A nanobody against an Immunity 22 family protein

The target was an Immunity 22 family protein from Bacillaceae: MKEKVSIWVGNFESKDEFLNYTNTEYTEDGDSISSNFEKDFNLIYYDRDLIEKEWVSQSKNNIKDLLKDFSYIDQLIQQFNYTNCEKKFNAAILIYNMEYNAKERKVKFKSNELEFVGVYQYRISIDDRW

The starting nanobody, numbered sequentially rather than by an antibody scheme, was: QVQLQESGGGLVQAGGSLRLSCAASGNNVLRLIMGWYRQAPGKEREFVAGIQLYVTGYADSVKGRFTISRDNAKNTVYLQMNSLKPEDTAVYYCAARRHDDPELYWGQGTQVTVSS

In silico complex, binder last:
């Protein structure tokens, strides 16, 4: 089964700034309140249980190193263009089973920034016997 | 290393329900392929249900009765077992692995007993 994942990378001054920007909050009744990330990128229809995100204290100049512990990096690594990355990043967001195609590509606010990198492919295989 | 702790087993009458929990530590459950196996006395351990990201799979014997789910905030996977039958009596094991590593990590198991 061929699946799609949407990837953002960015720079955030601190872990708290990153989490405040990306965390979805909920009402007492369990209704979600959109994060600023979701608002800025017009993310309306995606599964919030399929978001994987991380902030690291030491910026990386290679997206492979930034994503080394993320799910499916072994399949995604062949699709990255590592030789053209001059900029360092300390944050990443992956949304699985989602093909981002909205117009917003980059946001900046205060000393923080986040940029959409692209849509990549990966495979899921579950054998009912494993 | 991943550690897994099952809970929620017990004795239930046929037609009843139970929910098993598997709390994980050492890795995020979103990053894991997780599942449930069971072993009845005198039988081999058999696959029950599995979850990887949003994809789920079930053994034919439990389809429509059992539901696997994941709560990322609690780092826990659940098995909701409805319409239980005496044939479902077994020790239920949580299992996990990373998608790039064939090594399975196992919990200690929780007993489910369905009486008629």
């Amino acid at each position: 089964m061929k699946e799609k994942v949407s990837i953002w990378v960015g720079n955030f001054e601190s872990k708290d700034e990153f989490l405040n920007y990306t965390n979805t909050e909920y009402t007492e009744d369990g209704d979600s309140i959109s994060s600023n990330f979701e608002k800025d990128f017009n993310l309306i229809y995606y599964d919030r249980d399929l978001i994987e995100k991380e902030w690291v204290s030491q910026s990386k100049n290679n997206i492979k190193d930034l994503l080394k512990d993320f799910s499916y990096i072994d399949q995604l690594i062949q699709q990255f263009n590592y030789t053209n990355c001059e900029k360092k990043f300390n944050a990443a967001i992956l949304i699985y089973n989602m093909e981002y195609n909205a117009k917003e590509r980059k946001v900046k606010f205060k000393s923080n920034e986040l940029e959409f990198v692209g849509v990549y492919q990966y495979r899921i295989s579950i054998d009912d016997r494993w | 290393q991943v550690q897994l702790q099952e809970s929620g087993g017990g004795l239930v009458q046929a037609g009843g329900s139970l929910r098993l929990s598997c709390a994980a530590s050492g890795n995020n459950v979103l990053r894991l392929i997780m599942g449930w196996y069971r072993q009845a006395p005198g039988k081999e351990r058999e696959f029950v249900a599995g979850i990887q990201l949003y994809v789920t799979g079930y053994a034919d014997s439990v389809k429509g009765r059992f539901t696997i789910s994941r709560d990322n905030a609690k780092n826990t996977v659940y098995l909701q077992m409805n319409s239980l039958k005496p044939e479902d009596t077994a020790v239920y094991y949580c299992a996990a692995r990373r998608h790039d590593d064939p090594e399975l990590y196992w919990g200690q198991g929780t007993q489910v007993t369905v009486s008629s």

All structures and effects on binding described here were predicted by computer, and none was measured in a laboratory.

The first variant combined L30I in CDR1 with D100I in CDR3. The starting nanobody could not be placed reliably on the target, so neither old residue had assignable contacts. The variant ranked better and became the working design. Ile30 rested against target Asp69, while Ile100 only grazed target Lys68, Ile73, Asp74 and Ile77. Removing a negative charge near Asp74 may have helped, although the two changes were not tested apart.

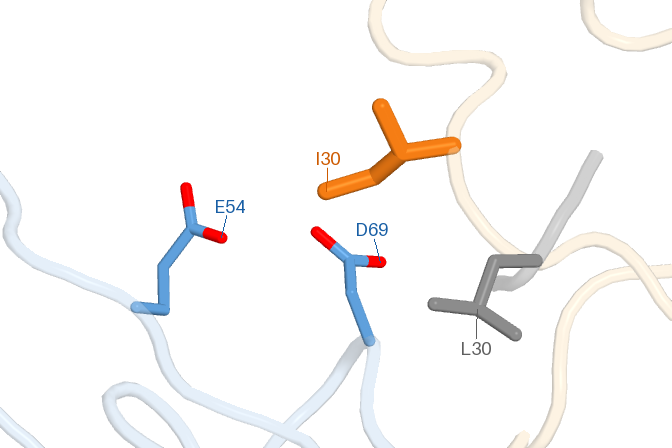
L30I beside target Glu54 and Asp69, with the old binder laid onto the new pose, the old side chain in gray, the new one in orange and target residues in blue. Each close-up shows one of several predicted models, with close polar atoms joined by dashes; the text follows the consensus of the predictions, so the two can differ.

The next variant carried R31K, Q52E, H99T and L104W. Arg31 had formed salt bridges with target Glu52 and Glu54 and a hydrogen bond to the Asp69 backbone. Gln52, in CDR2, had leaned on target Tyr72, His99 had lain along target Asp69, Phe70, Ser71 and Ile73, and Leu104 had brushed target Trp130. Predicted affinity rose sharply, and all four changes were kept.

In a shifted pose, Lys31 retained the Glu54 bridge and the backbone bond. The binder's new Glu52 hydrogen-bonded to target Tyr72 and to the backbone of Ser125 and Ile126, and touched Ile124. Thr99 met target Ser71 and Tyr72 and bonded to the latter's backbone, while Trp104 found no consistent partner. The new hydrogen bonds plausibly anchored the loops, but no single change could be credited.

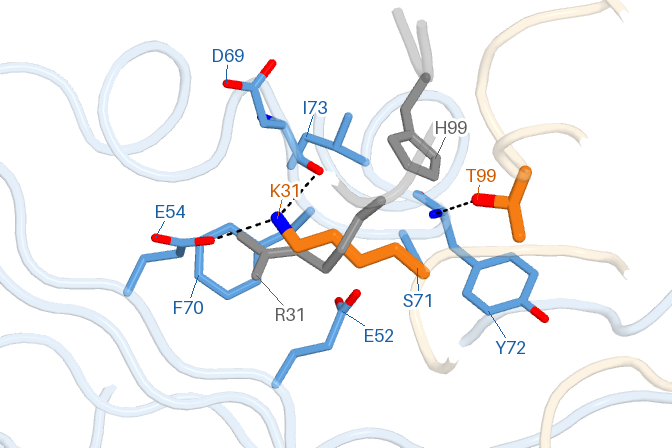
R31K and H99T with target Glu52, Glu54 and Asp69 through Ile73.

E52R then exchanged the binder's glutamate, with its bonds to target Tyr72, Ser125 and Ile126, for arginine. This variant scored far below the working design and had no dependable binding position. A carboxylate can accept hydrogen bonds from backbone amides, a role that the longer, positively charged arginine probably could not fill.

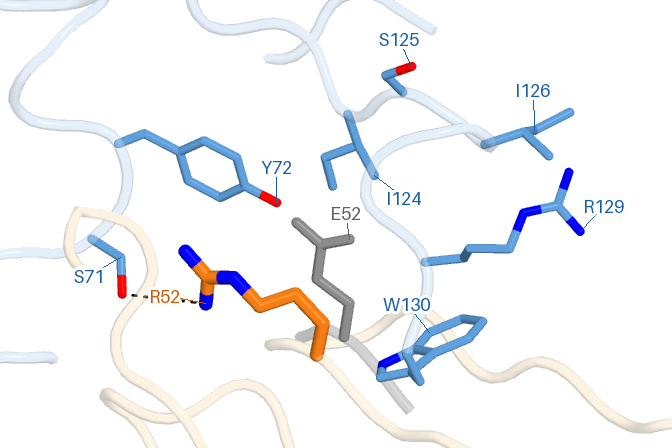
E52R with target Tyr72, Ile124, Ser125 and Ile126.

K31R and T99D were tried together. Lys31 had bridged to target Glu54 and bonded to the Asp69 backbone, and Thr99 had sat against target Ser71 and Tyr72. The modelled interaction became much weaker. Arg31 kept only its packing against target Glu52. Asp99 preserved the threonine's contacts and gained a backbone hydrogen bond with target Arg129, but brought its charge close to target Asp74. Repulsion there, the lost bonds at position 31, or both could have been responsible.

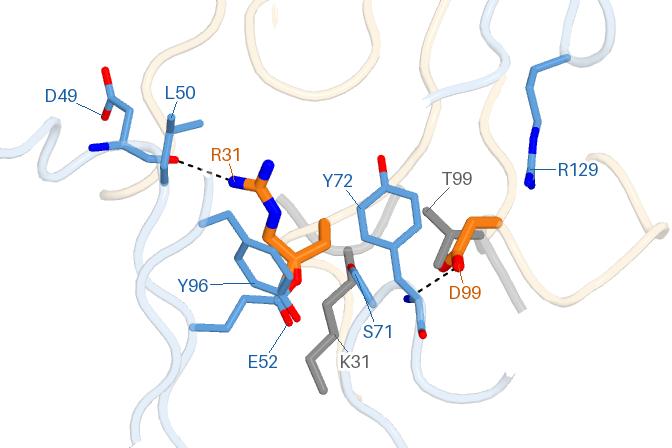
K31R and T99D with target Glu52, Ser71, Tyr72 and Arg129.

In CDR2, G50A was paired with L53H. Gly50 had scarcely reached target Ile126 and Trp130, whereas Leu53 had nestled among target Leu50, Tyr72, Tyr96, Tyr122 and Ile124. The pair was predicted to be very harmful. Ala50 made fuller contact with Ile126 and Trp130, but His53 lost Ile124. A polar imidazole may have suited this hydrophobic pocket poorly, though the alanine's share of the loss was unknown.

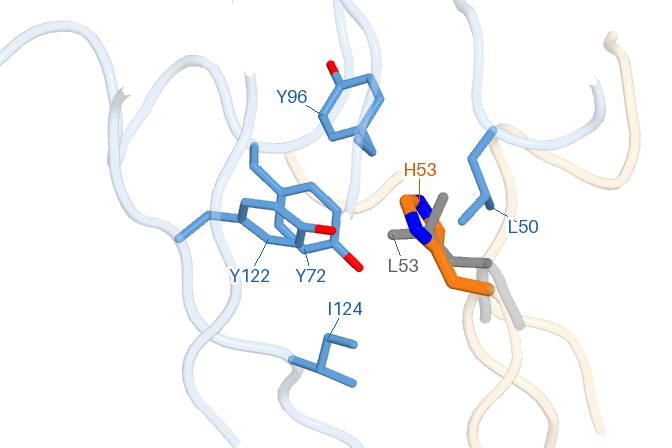
L53H among target Leu50, Tyr72, Tyr96, Tyr122 and Ile124.

Another variant joined L53I, in the same pocket, with T99P, where threonine had bonded to the backbone of target Tyr72. It ranked far worse, and the prediction no longer settled on a convincing complex. Isoleucine branches closer to the backbone than leucine, and proline restricts a loop and lacks both a hydroxyl and an amide hydrogen. Either change might have spoiled the fit.

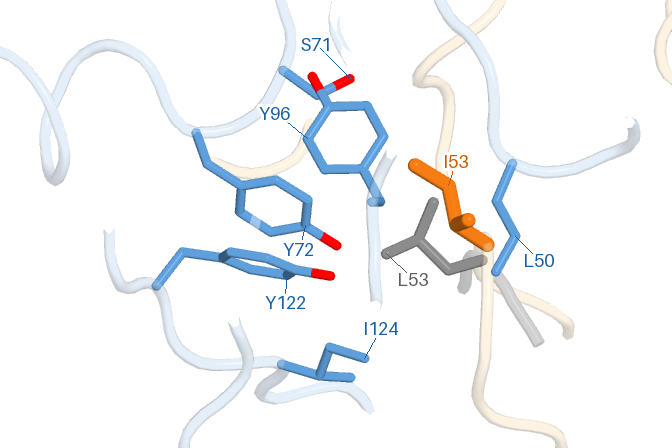
L53I, with the variant laid onto the earlier design's pose, among target Leu50, Tyr72, Tyr96, Tyr122 and Ile124.

R98G removed a CDR3 side chain at a position that had held target Asp69 through a salt bridge and a bond to its backbone. Predicted affinity fell steeply. Gly98 only skimmed target Arg129, and the binder's Ile100 came away from target Asp69 and Tyr72. Since the disturbance spread along the loop, the flexibility of glycine may have mattered more than the missing charge.

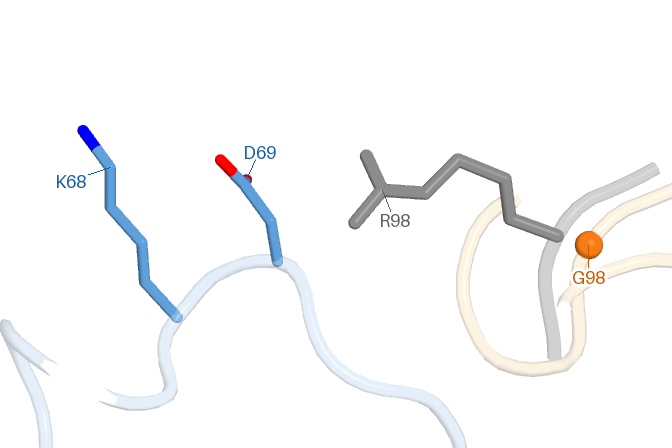
R98G near target Lys68 and Asp69.

E52D shortened the binder's glutamate, which had reached target Tyr72 and the Ser125 and Ile126 backbone, by one methylene group. The variant scored far below the working design, and its placement on the target became uncertain. With both arginine and aspartate disfavored, the site appeared to require a hydrogen bond acceptor with sufficient reach. Negative charge alone was not enough.

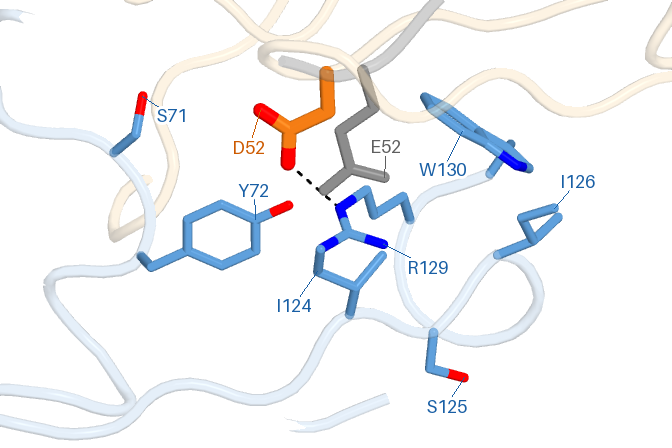
E52D with target Tyr72, Ile124, Ser125 and Ile126.

Y54L altered a CDR2 tyrosine that had hydrogen-bonded to target Glu3 and also touched Leu50, Asn97 and Ile124. The modelled interaction weakened greatly. Leu54 retained only Leu50, and the binder's Lys31 lost its bridge to target Glu54. A purely nonpolar side chain was perhaps a poor match for a partly polar patch that included Asn97.

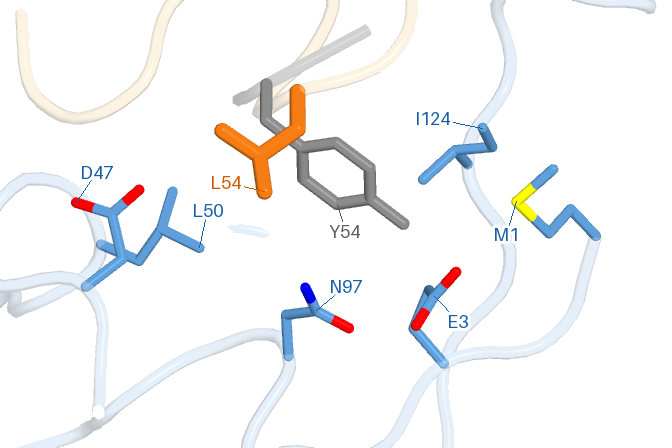
Y54L with target Glu3, Leu50, Asn97 and Ile124.

T99D was next made alone, at the threonine lying against target Ser71 and Tyr72. It ranked far worse, showing that this change needed no help from K31R to cause a large loss. Asp99 still bonded to the Tyr72 backbone but again sat near target Asp74, and the binder's Ile100 again lost target Asp69 and Tyr72. Repulsion between the carboxylates was the likely cause.

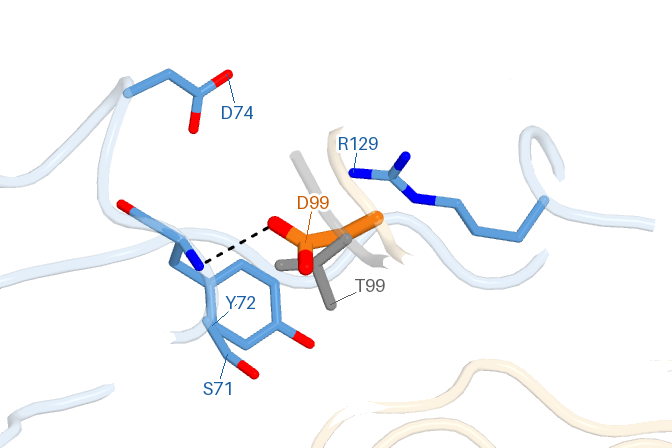
T99D with target Ser71, Tyr72, Asp74 and Arg129.

G50Y and I100V followed as a pair. Gly50 had lain at the fringe of target Ile126 and Trp130, and Ile100 had contacted target Asp69, Tyr72 and Ile73. Predicted affinity was essentially unchanged, and the pair was not adopted. Tyr50 pressed against Ile126 and Trp130, while Val100 touched Tyr72 and Asp74. Position 50 evidently had room for a ring, but the changes could have been individually neutral or could have offset each other.

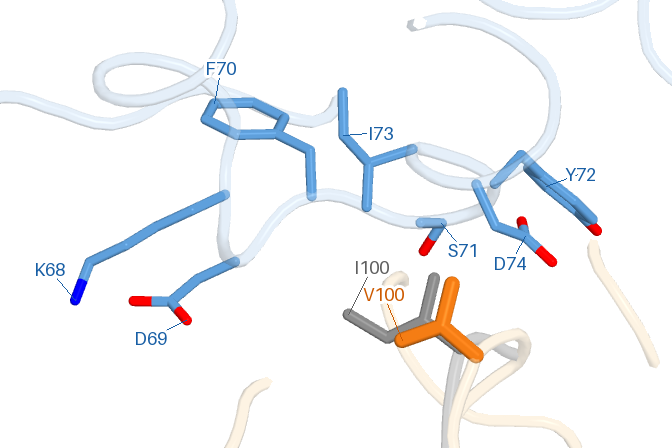
I100V beside the target stretch from Lys68 to Asp74.

R97D reversed the charge of a CDR3 arginine that had been close to the similarly charged target Arg129. The change was predicted to be severely harmful, and no trustworthy binding geometry remained. The contacts did not explain this, since an acid might have been expected to relieve repulsion. Arg97 may instead have supported the shape of its own loop.

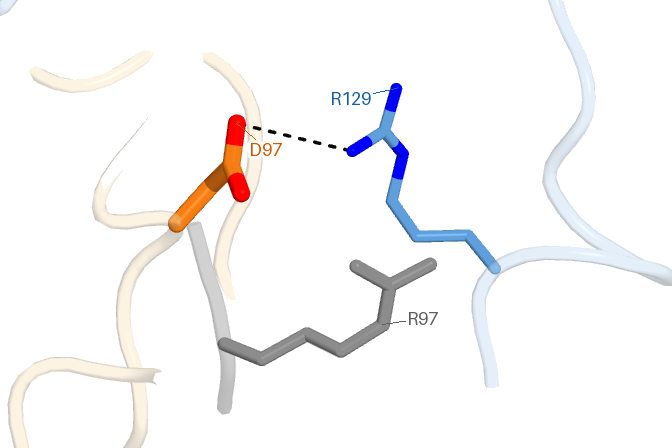
R97D near target Arg129.

M34V placed a shorter, branched side chain in CDR1, where methionine had made only marginal contact with target Trp130. The variant scored above the working design and replaced it. Val34 was equally peripheral, and some packing elsewhere disappeared, including that of Tyr54 against target Ile124. Nothing at the interface accounted for the gain, which may have come from packing within the nanobody.

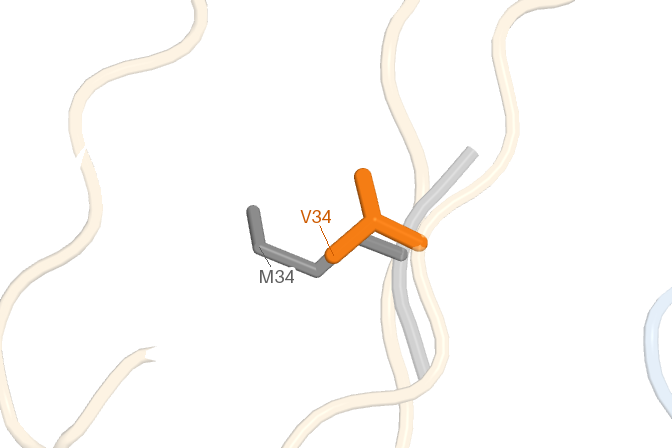
M34V, with no target residue close enough to be drawn.

V55I and R97G were then introduced together. Val55, in CDR2, had rested on target Ile124 and Ile126, and Arg97 by now just brushed target Ser125. A large fall in predicted affinity followed. Ile55 kept both partners and added target Met1, while Gly97 hardly reached target Arg129 and the binder's Arg98 lost its bond to the target Asp69 backbone. This fitted a structural role for Arg97, although V55I could not be cleared of blame.

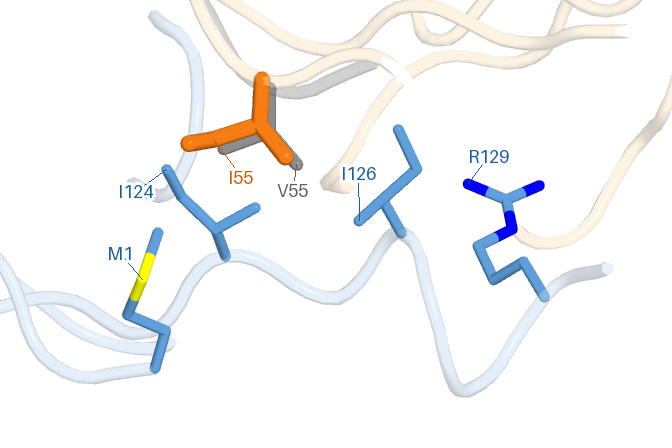
V55I with target Met1, Ile124, Ile126 and Arg129.

Y54Q substituted an amide for the tyrosine that had bonded to target Glu3 and lain against Leu50 and Asn97. The modelled interaction grew stronger, and the change entered the working design. Gln54 kept Leu50 and Asn97 without the Glu3 bond, and Val55 gained contact with target Met1. The ring and its hydrogen bond thus seemed dispensable. What tyrosine and glutamine shared, and leucine lacked, was a polar end and contact with Asn97.

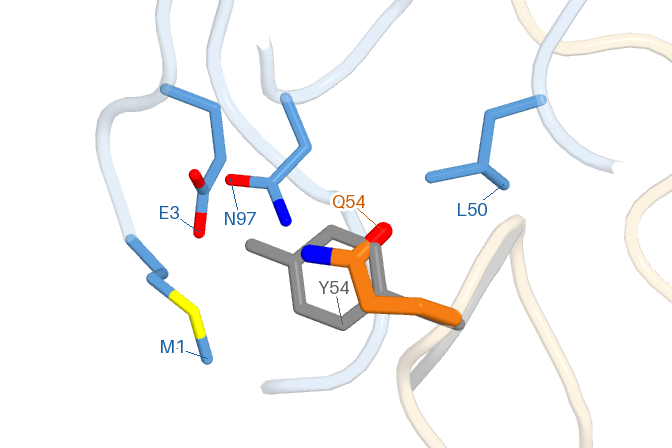
Y54Q with target Met1, Glu3, Leu50 and Asn97.

R98Y replaced an arginine whose only remaining contact was a hydrogen bond to the backbone of target Asp69. The change was predicted to be harmless but brought no clear gain, and it was not kept. Tyr98 had no lasting contact with the target, while Thr99 regained target Ser71. Set beside the earlier glycine result, this suggested that position 98 needed a substantial side chain more than a bond to Asp69.

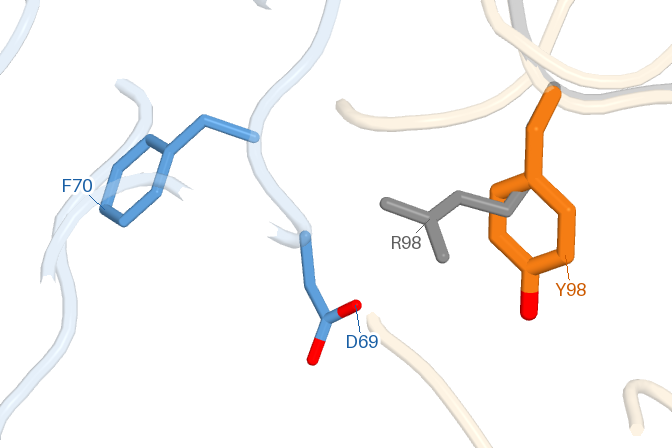
R98Y near target Asp69 and Phe70.

L53H was tried by itself, at the leucine enclosed by target Leu50, Tyr72, Tyr96, Tyr122 and Ile124. It ranked worse than the working design. His53 gained a hydrogen bond to target Glu52 but lost Tyr122 and Ile124, and the binder's Lys31 lost a salt bridge to that same glutamate. The new polar contact apparently did not repay the lost packing and ion pair.

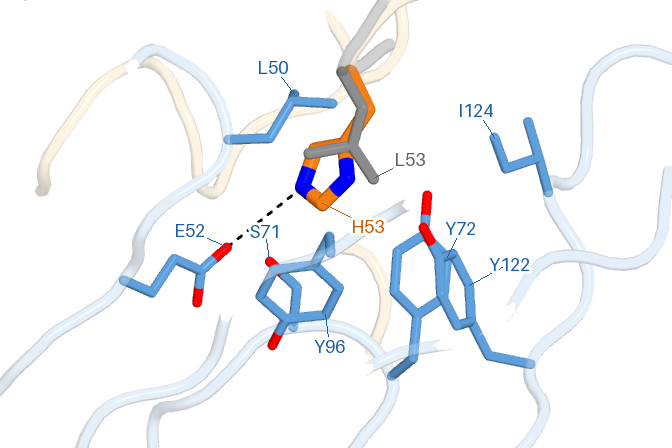
L53H with target Leu50, Glu52, Tyr72, Tyr96, Tyr122 and Ile124.

The best design overall carried L30I, R31K, M34V, Q52E, Y54Q, H99T, D100I and L104W. It ranked far better than the starting nanobody and had a confidently predicted interface. Its sequence was: QVQLQESGGGLVQAGGSLRLSCAASGNNVIKLIVGWYRQAPGKEREFVAGIELQVTGYADSVKGRFTISRDNAKNTVYLQMNSLKPEDTAVYYCAARRTIDPEWYWGQGTQVTVSS

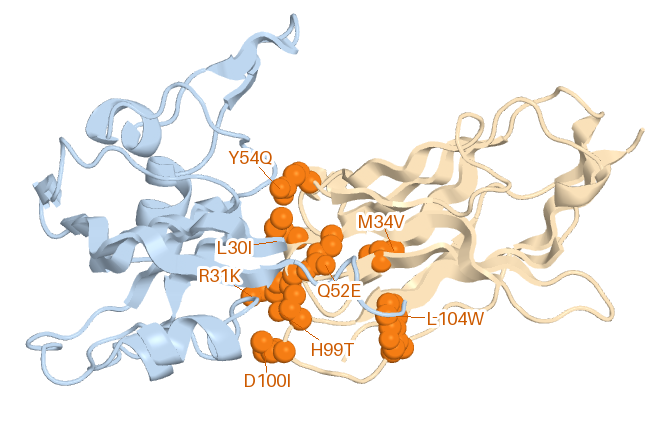
The whole final complex, with the target in pale blue, the binder in pale orange and side chains that differ from the start as orange spheres.

The predictions favored an interface built around CDR2. They preferred glutamate at binder position 52, long enough to bond to target Tyr72 and the Ser125 and Ile126 backbone, and leucine at 53 to fill the tyrosine-rich pocket. Glutamine did best at 54, beside target Asn97, while Val55 covered target Met1, Ile124 and Ile126. Around this core, the favored design set Lys31 against target Glu52 and Glu54, a neutral Thr99 against the Tyr72 backbone, and a nonpolar Ile100 against Tyr72 and Ile73. The binder's Ile33, Tyr37, Phe47 and Trp104 gathered around target Trp130, and valine was preferred at 34 despite little contact.

The predictions argued against shortening or reversing the charge of binder residue 52, placing histidine at 53 or leucine at 54, and bringing an acid to position 99 near target Asp74. They also favored keeping Arg97 and avoiding glycine at 98, positions that seemed to matter more for the shape of CDR3 than for anything they touched.